# Minibinder design against UPF0237 protein E7317_01275

The target is UPF0237 protein E7317_01275, from Clostridia. Its binding site spans a face of β-strands, bearing both hydrophobic and polar side chains, and a helical stretch near the C-terminus.

Target sequence: MNEQKKAVVSILGADRKGIIAAVTRVLYEYDVNILDISQTIVSGLFSMILIADISSEHCVFEELKNSLTALGEKLNVQIRIQRSEIFEAMHQI

Starting binder, 84 residues: SGALVDLEPFRDDDSGELKMQMMIGVAEPDGSEEFYEAEYLITDEGVQRLKDLAAEALRDLPEVRERAARRIERLARIAREKFQ

Structure prediction before any mutation:
């Protein structure tokens, strides 16, 4: 029944140029479509929540997860991705 | 000074158990930034460990600390009620 696969990408770190571009490049490499973005900046801190469609057969979730984690290490920001079924139910207002 | 707190309940792919990921960023008055990350099972013990780390990270921001503790408890309760 529920055929579309979604994930939440969470980013938190010091606000700096190029974080969004770098994350979206990785998502593009895995044929991931971005469905929604929410961002907050507080006192030079940056947070972004991104809803992604990971349904593509070219998207191997574990590889995407490892690539986003490695990107976070390279950029010195925290990047995590989780499958979204729980997030959507809990963050709908 | 300020802080950002990100809380994400999820089902662990390997164990199938409910966990909560927490990420905290704090901008200190001296201009430095501190970052905290934790992931615990959504059990009474795991919730307490999340709250303890958040209390330490947000020690200088008591209103943010109080709100974070309430969010941790609320999200944990909802996750256990709907997905366990």
């Amino acid at each position: 029944m529920n055929e579309q696969k979604k994930a939440v990408v969470s980013i938190l770190g010091a606000d700096r140029k190029g974080i969004i571009a770098a994350v979206t490049r990785v998502l593009y490499e895995y044929d991931v479509n971005i469905l929604d973005i929410s961002q907050t900046i507080v006192s030079g801190l940056f947070s972004m929540i991104l809803i992604a469609d990971i349904s593509s057969e070219h998207c191997v979730f574990e590889e995407l997860k490892n690539s986003l984690t490695a990107l976070g290490e390279k950029l010195n920001v925290q990047i995590r991705i989780q499958r979204s079924e729980i997030f959507e139910a809990m963050h709908q207002i | 000074s300020g802080a950002l707190v990100d809380l994400e309940p999820f089902r662990d792919d390997d164990s199938g158990e409910l966990k909560m990921q927490m990420m905290i960023g704090v901008a200190e008055p001296d201009g430095s930034e501190e970052f905290y990350e934790a992931e615990y099972l959504i059990t009474d013990e795991g919730v307490q460990r999340l709250k303890d780390l958040a209390a330490e990270a947000l020690r200088d921001l008591p209103e943010v600390r109080e709100r974070a503790a309430r969010r941790i408890e609320r999200l944990a309760r909802i996750a256990r009620e709907k997905f366990q």

The binder initially meets the site with three strands and its second helix. All structures and binding effects described here are computed, not measured. Each trial mutates the current lead, the best design so far, and mutations are carried forward only where stated.

## 1. D6N and E8V

Together, D6N and E8V are predicted to strengthen binding, and the variant becomes the current lead. Both sit in the binder's first strand. N6 keeps the aspartate's hydrogen bond to target S10, adds others to S47 and the I11 backbone, and rests against L12 and I49. Binder V8 touches target V8, as the glutamate did. Neutral side chains probably suit this uncharged patch better, though neither mutation can be credited alone.

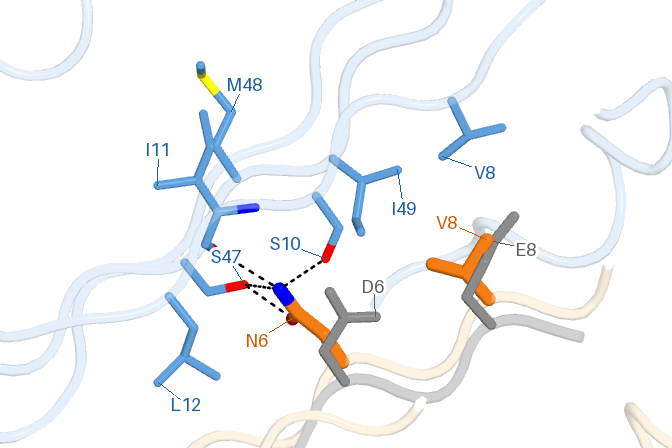
D6N and E8V near target V8, S10, I11, S47 and I49, with old side chains gray, new ones orange and target residues blue. Each close-up shows one of several predicted models, with close polar atoms joined by dashes; the text follows the consensus of the predictions, so the two can differ.

## 2. P9T and I24D

P9T with I24D is predicted to weaken binding. In the first strand, binder P9 lies against target I86 and A89 and makes a backbone hydrogen bond to S84. Threonine instead pairs its backbone with target F87 and E88, suggesting a rearrangement of the target's C-terminal stretch. Binder position 24 only grazes target L12 before and after, so contacts say little about its role.

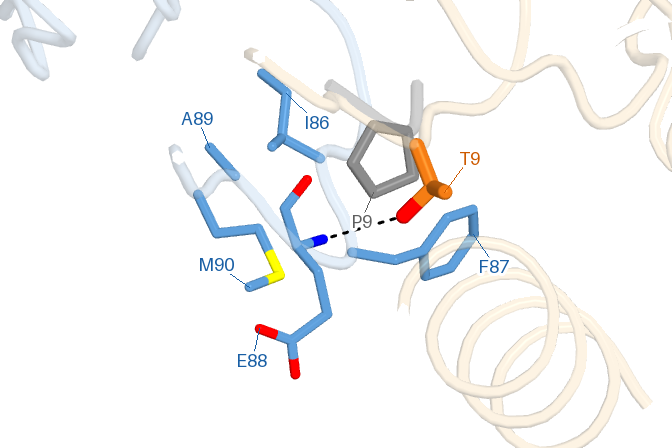
P9T beside target I86, F87, E88 and A89.

## 3. M23R and F83Y

This pair, M23R and F83Y, is predicted to weaken binding greatly. Binder M23, in the second strand, lies across target S10, L12, Q78 and R80. Arginine keeps these contacts and adds hydrogen bonds, but brings a positive charge beside target R80, a plausible penalty. Binder N6 also loses its bonds to target S10 and I11. In the second helix, Y83 stays on target I86 and gains hydrogen bonds to S84 and the E85 backbone.

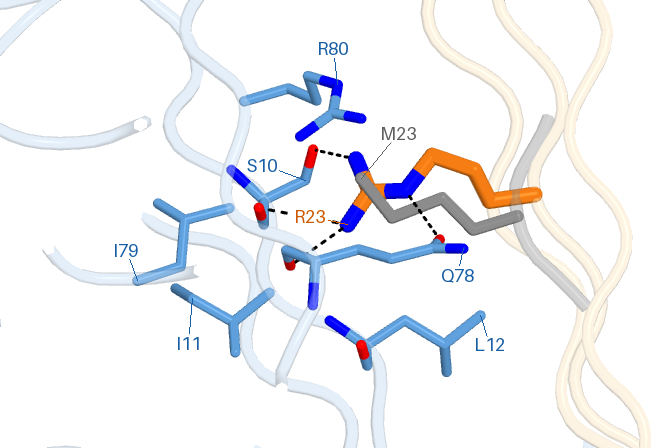
M23R with target S10, L12, Q78 and R80.

## 4. F10L and K82R

Binding is predicted to weaken with F10L and K82R. The smaller leucine in the first strand still touches target Q82, while binder position 82, in the second helix, moves from target I86 to I93. Binder N6 loses its bond to target S10, but other contacts form, leaving no clear cause.

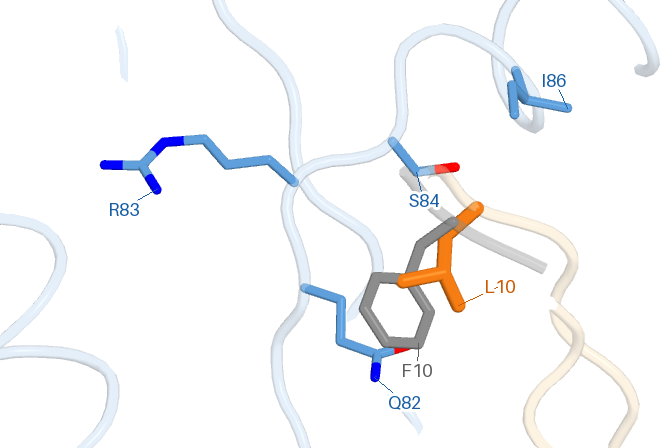
F10L near target Q82, R83, S84 and I86.

## 5. A3K and E39Y

Combining A3K and E39Y is predicted to weaken binding severely. In the current lead, A3 in the first strand only brushes target V42 and L45, and E39 in the third hardly reaches target Q82. The variant cannot be placed reliably on the target, so contacts cannot explain the loss.

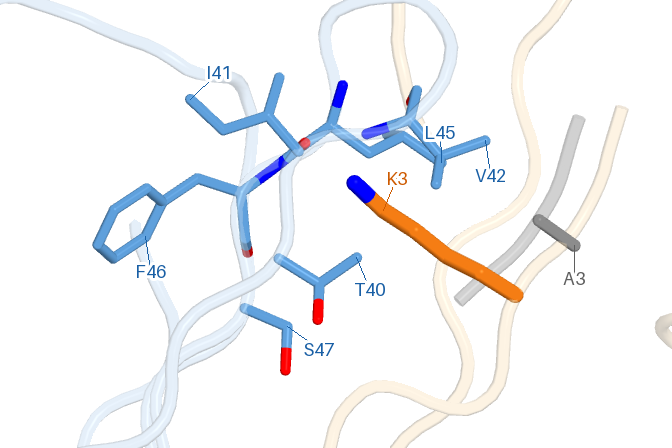
A3K laid onto the earlier design's pose, near target T40, V42 and L45.

## 6. S1N and R74K

S1N and R74K leave predicted binding essentially unchanged and are not kept. The binder's first residue skims target S43 in either form, and position 74 in the second helix has no lasting target contact. Both appear peripheral here.

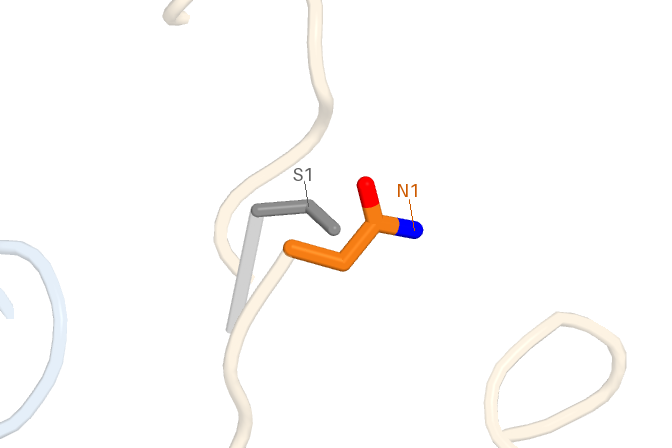
S1N, with no target residue close enough to draw.

## 7. F10N and F35M

The mutations F10N and F35M are predicted to weaken binding. Binder F35, in the third strand, covers target L12, G13, A14 and L45, whereas methionine reaches only L12 and G13. A broad ring probably fills this surface better. Binder N10 exchanges contact with target Q82 for a hydrogen bond to the R83 backbone, and may share the cost.

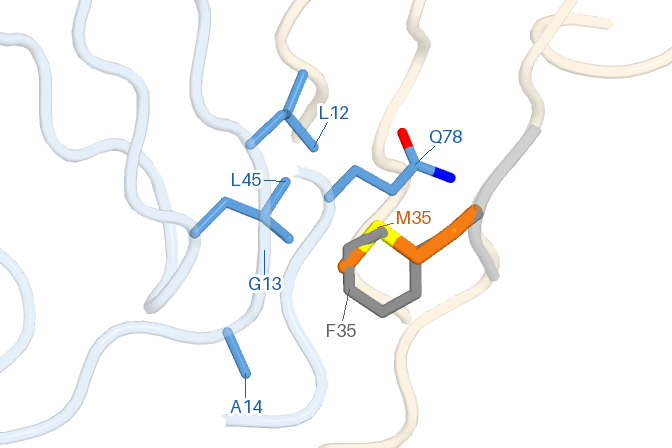
F35M against target L12, G13, A14 and L45.

## 8. K82V and F83Y

With K82V and F83Y, predicted binding stays about level, and the current lead stands. Both helix positions still touch target I86, and Y83 adds a hydrogen bond to the target's E85 backbone. Tolerance of tyrosine here points to M23R as the likelier problem in trial 3.

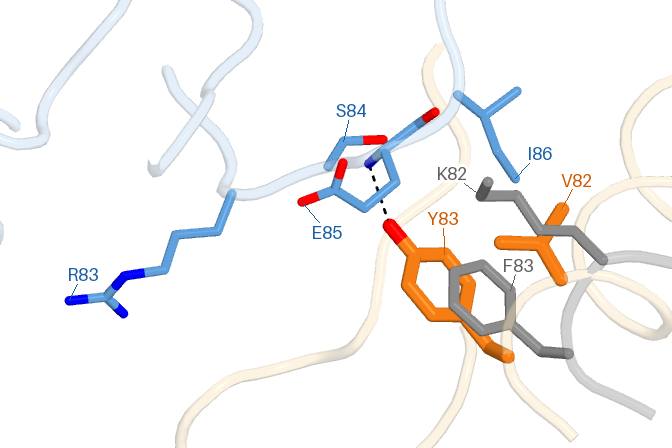
K82V and F83Y beside target S84, E85 and I86.

## 9. V8F and E28K

V8F plus E28K is predicted to weaken binding. The phenylalanine keeps contact with target V8 and extends to Q82 and S84, but neighbouring binder P9 loses its backbone bond to target S84. The ring may be crowding the strand. Binder position 28, in the second strand, has no stable target contact in either form.

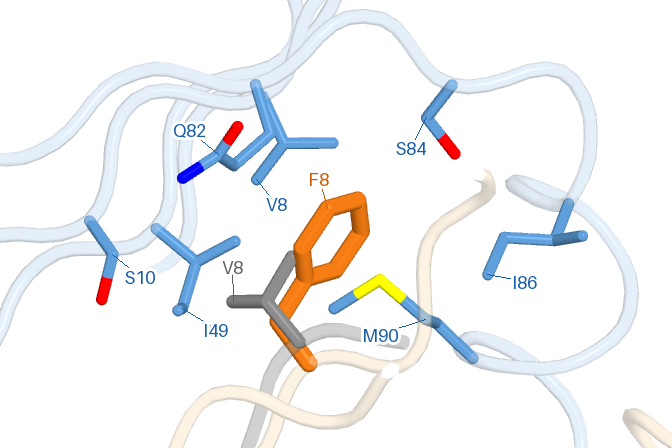
Binder V8F near target V8, Q82 and S84.

## 10. P9F and E37H

P9F and E37H are predicted to weaken binding sharply. Like threonine earlier, binder F9 abandons the proline's contacts and pairs its backbone with target F87 and E88. Proline lacks a backbone NH and may help by discouraging that arrangement. In the third strand, H37 replaces a salt bridge to target R80 with a hydrogen bond and packing, probably sacrificing charge attraction.

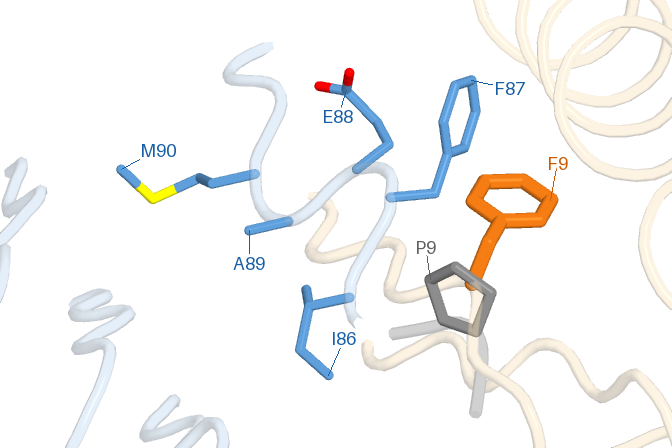
P9F with target I86, F87, E88 and A89.

## 11. M23F and K82R

Binding is predicted to weaken greatly under M23F and K82R. Binder F23 keeps target L12, Q78 and R80 but loses S10, as does binder N6. A rigid ring may fit this partly polar spot poorly. Binder R82 leaves target I86 for a salt bridge with E88 and a hydrogen bond to the E85 backbone.

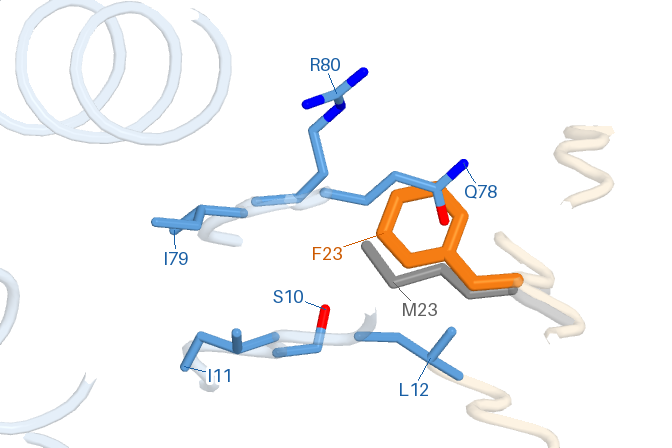
M23F among target S10, L12, Q78 and R80.

## 12. L4N and R74K

L4N paired with R74K is predicted to weaken binding substantially. Binder L4, in the first strand, nestles among target T40, V42, L45, F46 and S47; asparagine retains only V42 and S47. Since R74K makes no steady contact and is tolerated in trial 6, lost hydrophobic packing at position 4 is the likely cause.

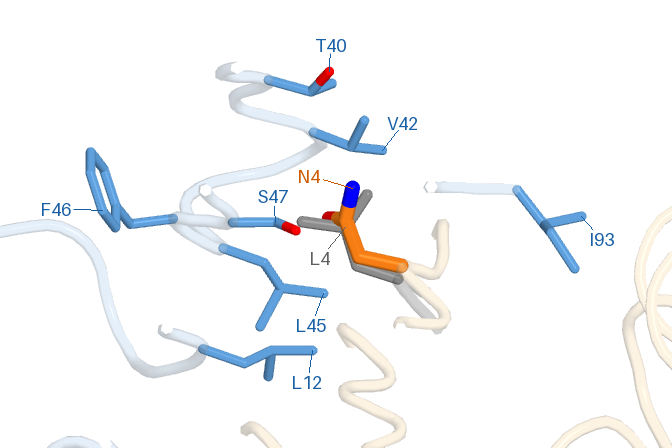
L4N near target T40, V42, L45, F46 and S47.

## 13. V8A and R71K

Introducing V8A and R71K is predicted to weaken binding. Alanine scarcely reaches target V8, and binder N6 loses its bond to target S10. Position 71, in the binder's second helix, touches target I93 either way. Taken with trial 9, this suggests that binder position 8 suits a medium-sized side chain.

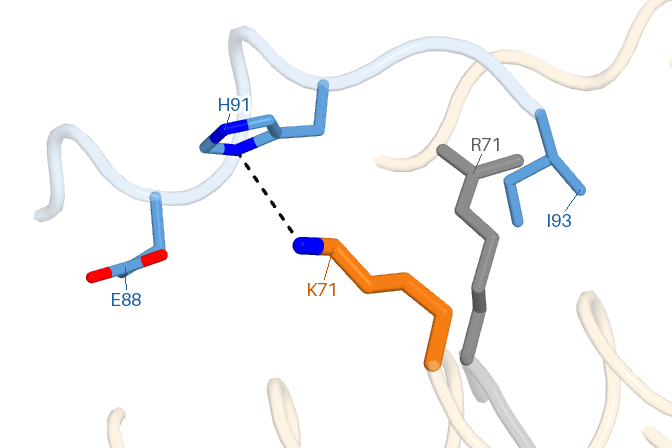
R71K beside target E88, H91 and I93.

## 14. G2I and M23V

G2I and M23V are predicted to weaken binding steeply. Binder I2, in the first strand, makes firmer contact with target V42 and S43 than glycine does. Binder V23, however, holds only target L12, losing S10, Q78 and R80. Valine is probably too short to span those target strands.

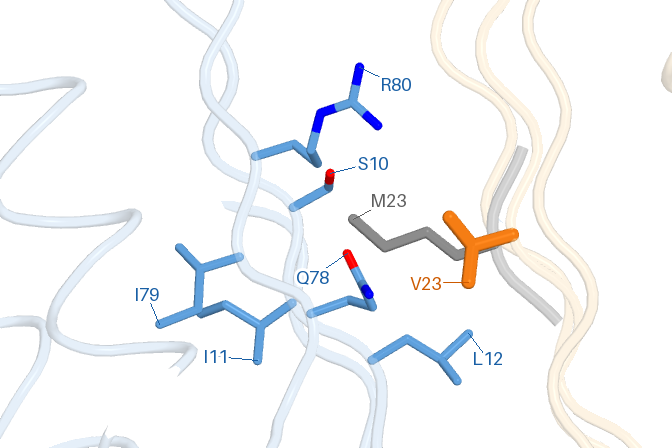
M23V with target S10, L12, Q78 and R80.

## 15. E33Q and L75I

Binding is predicted to strengthen with E33Q and L75I, and both join the current lead. In the third strand, Q33 keeps target L45, adds A14 and hydrogen-bonds to the G44 backbone, plausibly because an amide can donate where a carboxylate cannot. In the second helix, I75 meets target M90, whereas the leucine had no steady contact, and binder I78 returns to M90 too. Either mutation could supply the gain.

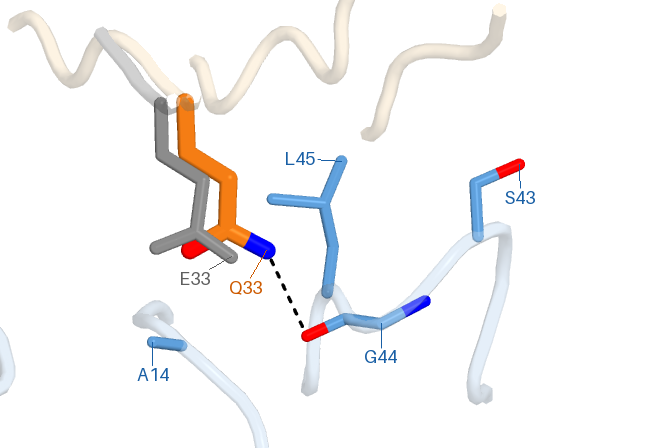
E33Q near target A14, G44 and L45.

## 16. V26I and Q33I

V26I with Q33I is predicted to weaken binding greatly. Binder I33 still touches target A14 and L45, but its side chain cannot hydrogen-bond to G44. Binder L4, M23 and F35 also shed some packing. Position 26, in the second strand, only grazes target L45 in both designs, so the lost amide is the stronger suspect.

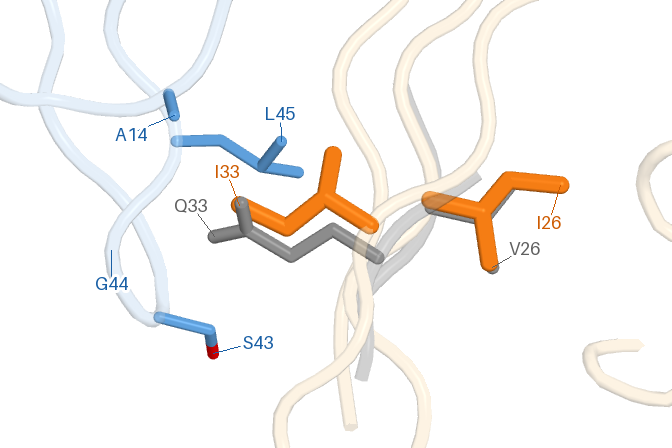
Q33I and V26I beside target A14, G44 and L45.

## 17. L4Y and N6T

Together, L4Y and N6T are predicted to weaken binding severely. Binder Y4 hydrogen-bonds to target S47 but leaves V42, L45 and F46 for L12, A89 and H91. Binder T6 keeps target I49 and loses all the asparagine's hydrogen bonds. New backbone pairing with target M90 and Q92 suggests a rearranged interface along the first strand.

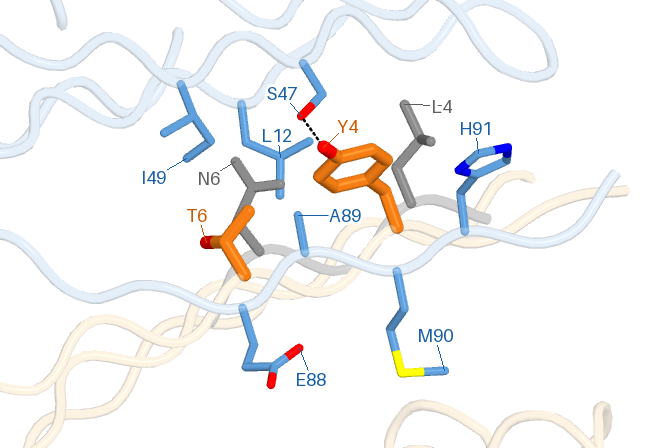
L4Y and N6T with target L12, S47, I49, A89 and H91.

## 18. Q21N and M23Q

Q21N and M23Q are predicted to strengthen binding, giving a new current lead. Binder Q23 preserves contact with target S10, L12 and Q78, gives up R80 and hydrogen-bonds to the S10 backbone. Glutamine seems to offer methionine's reach with a polar tip and without arginine's charge. Nearby binder N21 touches the target only lightly. Binder N6 loses its bond to target S10, so that bond appears dispensable here.

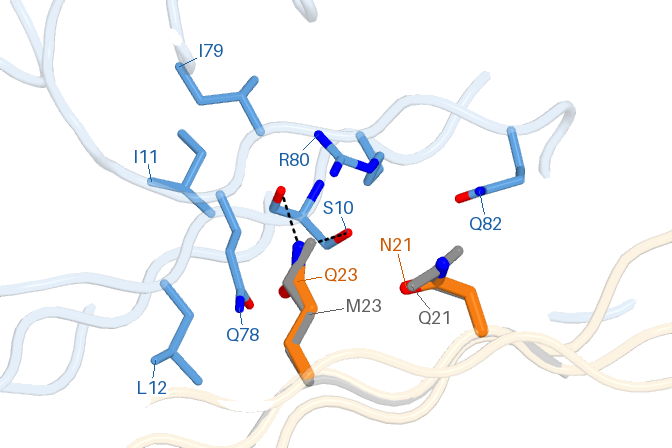
M23Q and Q21N near target S10, L12, Q78, R80 and Q82.

## Final design

The best design carries D6N, E8V, Q21N, M23Q, E33Q and L75I, which together are predicted to strengthen binding greatly over the start.

Final sequence: SGALVNLVPFRDDDSGELKMNMQIGVAEPDGSQEFYEAEYLITDEGVQRLKDLAAEALRDLPEVRERAARRIERIARIAREKFQ

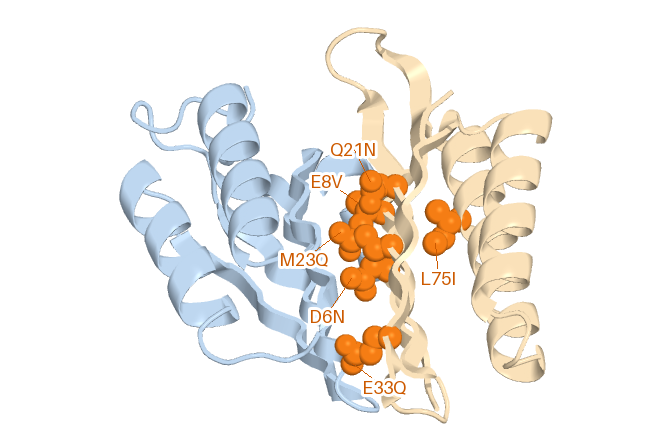
The whole final complex, with the target pale blue, the binder pale orange and side chains that differ from the start as orange spheres.

## What this target wants

Because mutations come in pairs, preferences at single positions are inferences. Along the binder's first strand, the predictions favor leucine at 4 against target V42, L45 and F46, asparagine at 6 bonding to target I11 and S47, a medium hydrophobic residue at 8, proline at 9 and, less certainly, phenylalanine at 10.

On the other strands, they favor neutral glutamines at 23 and 33 that reach the target backbone at S10 and G44, a ring at 35 over target L12 to A14, and an acid at 37 facing target R80. Hydrophobic binder residues 75 and 78 cover target M90, while an aromatic at 83 meets target I86.

The predictions disfavor asparagine or tyrosine at binder position 4, replacing P9, and positive, aromatic or short branched side chains at 23. Extra hydrogen bonds alone are a poor guide: the favored designs add them while keeping most of the surrounding packing.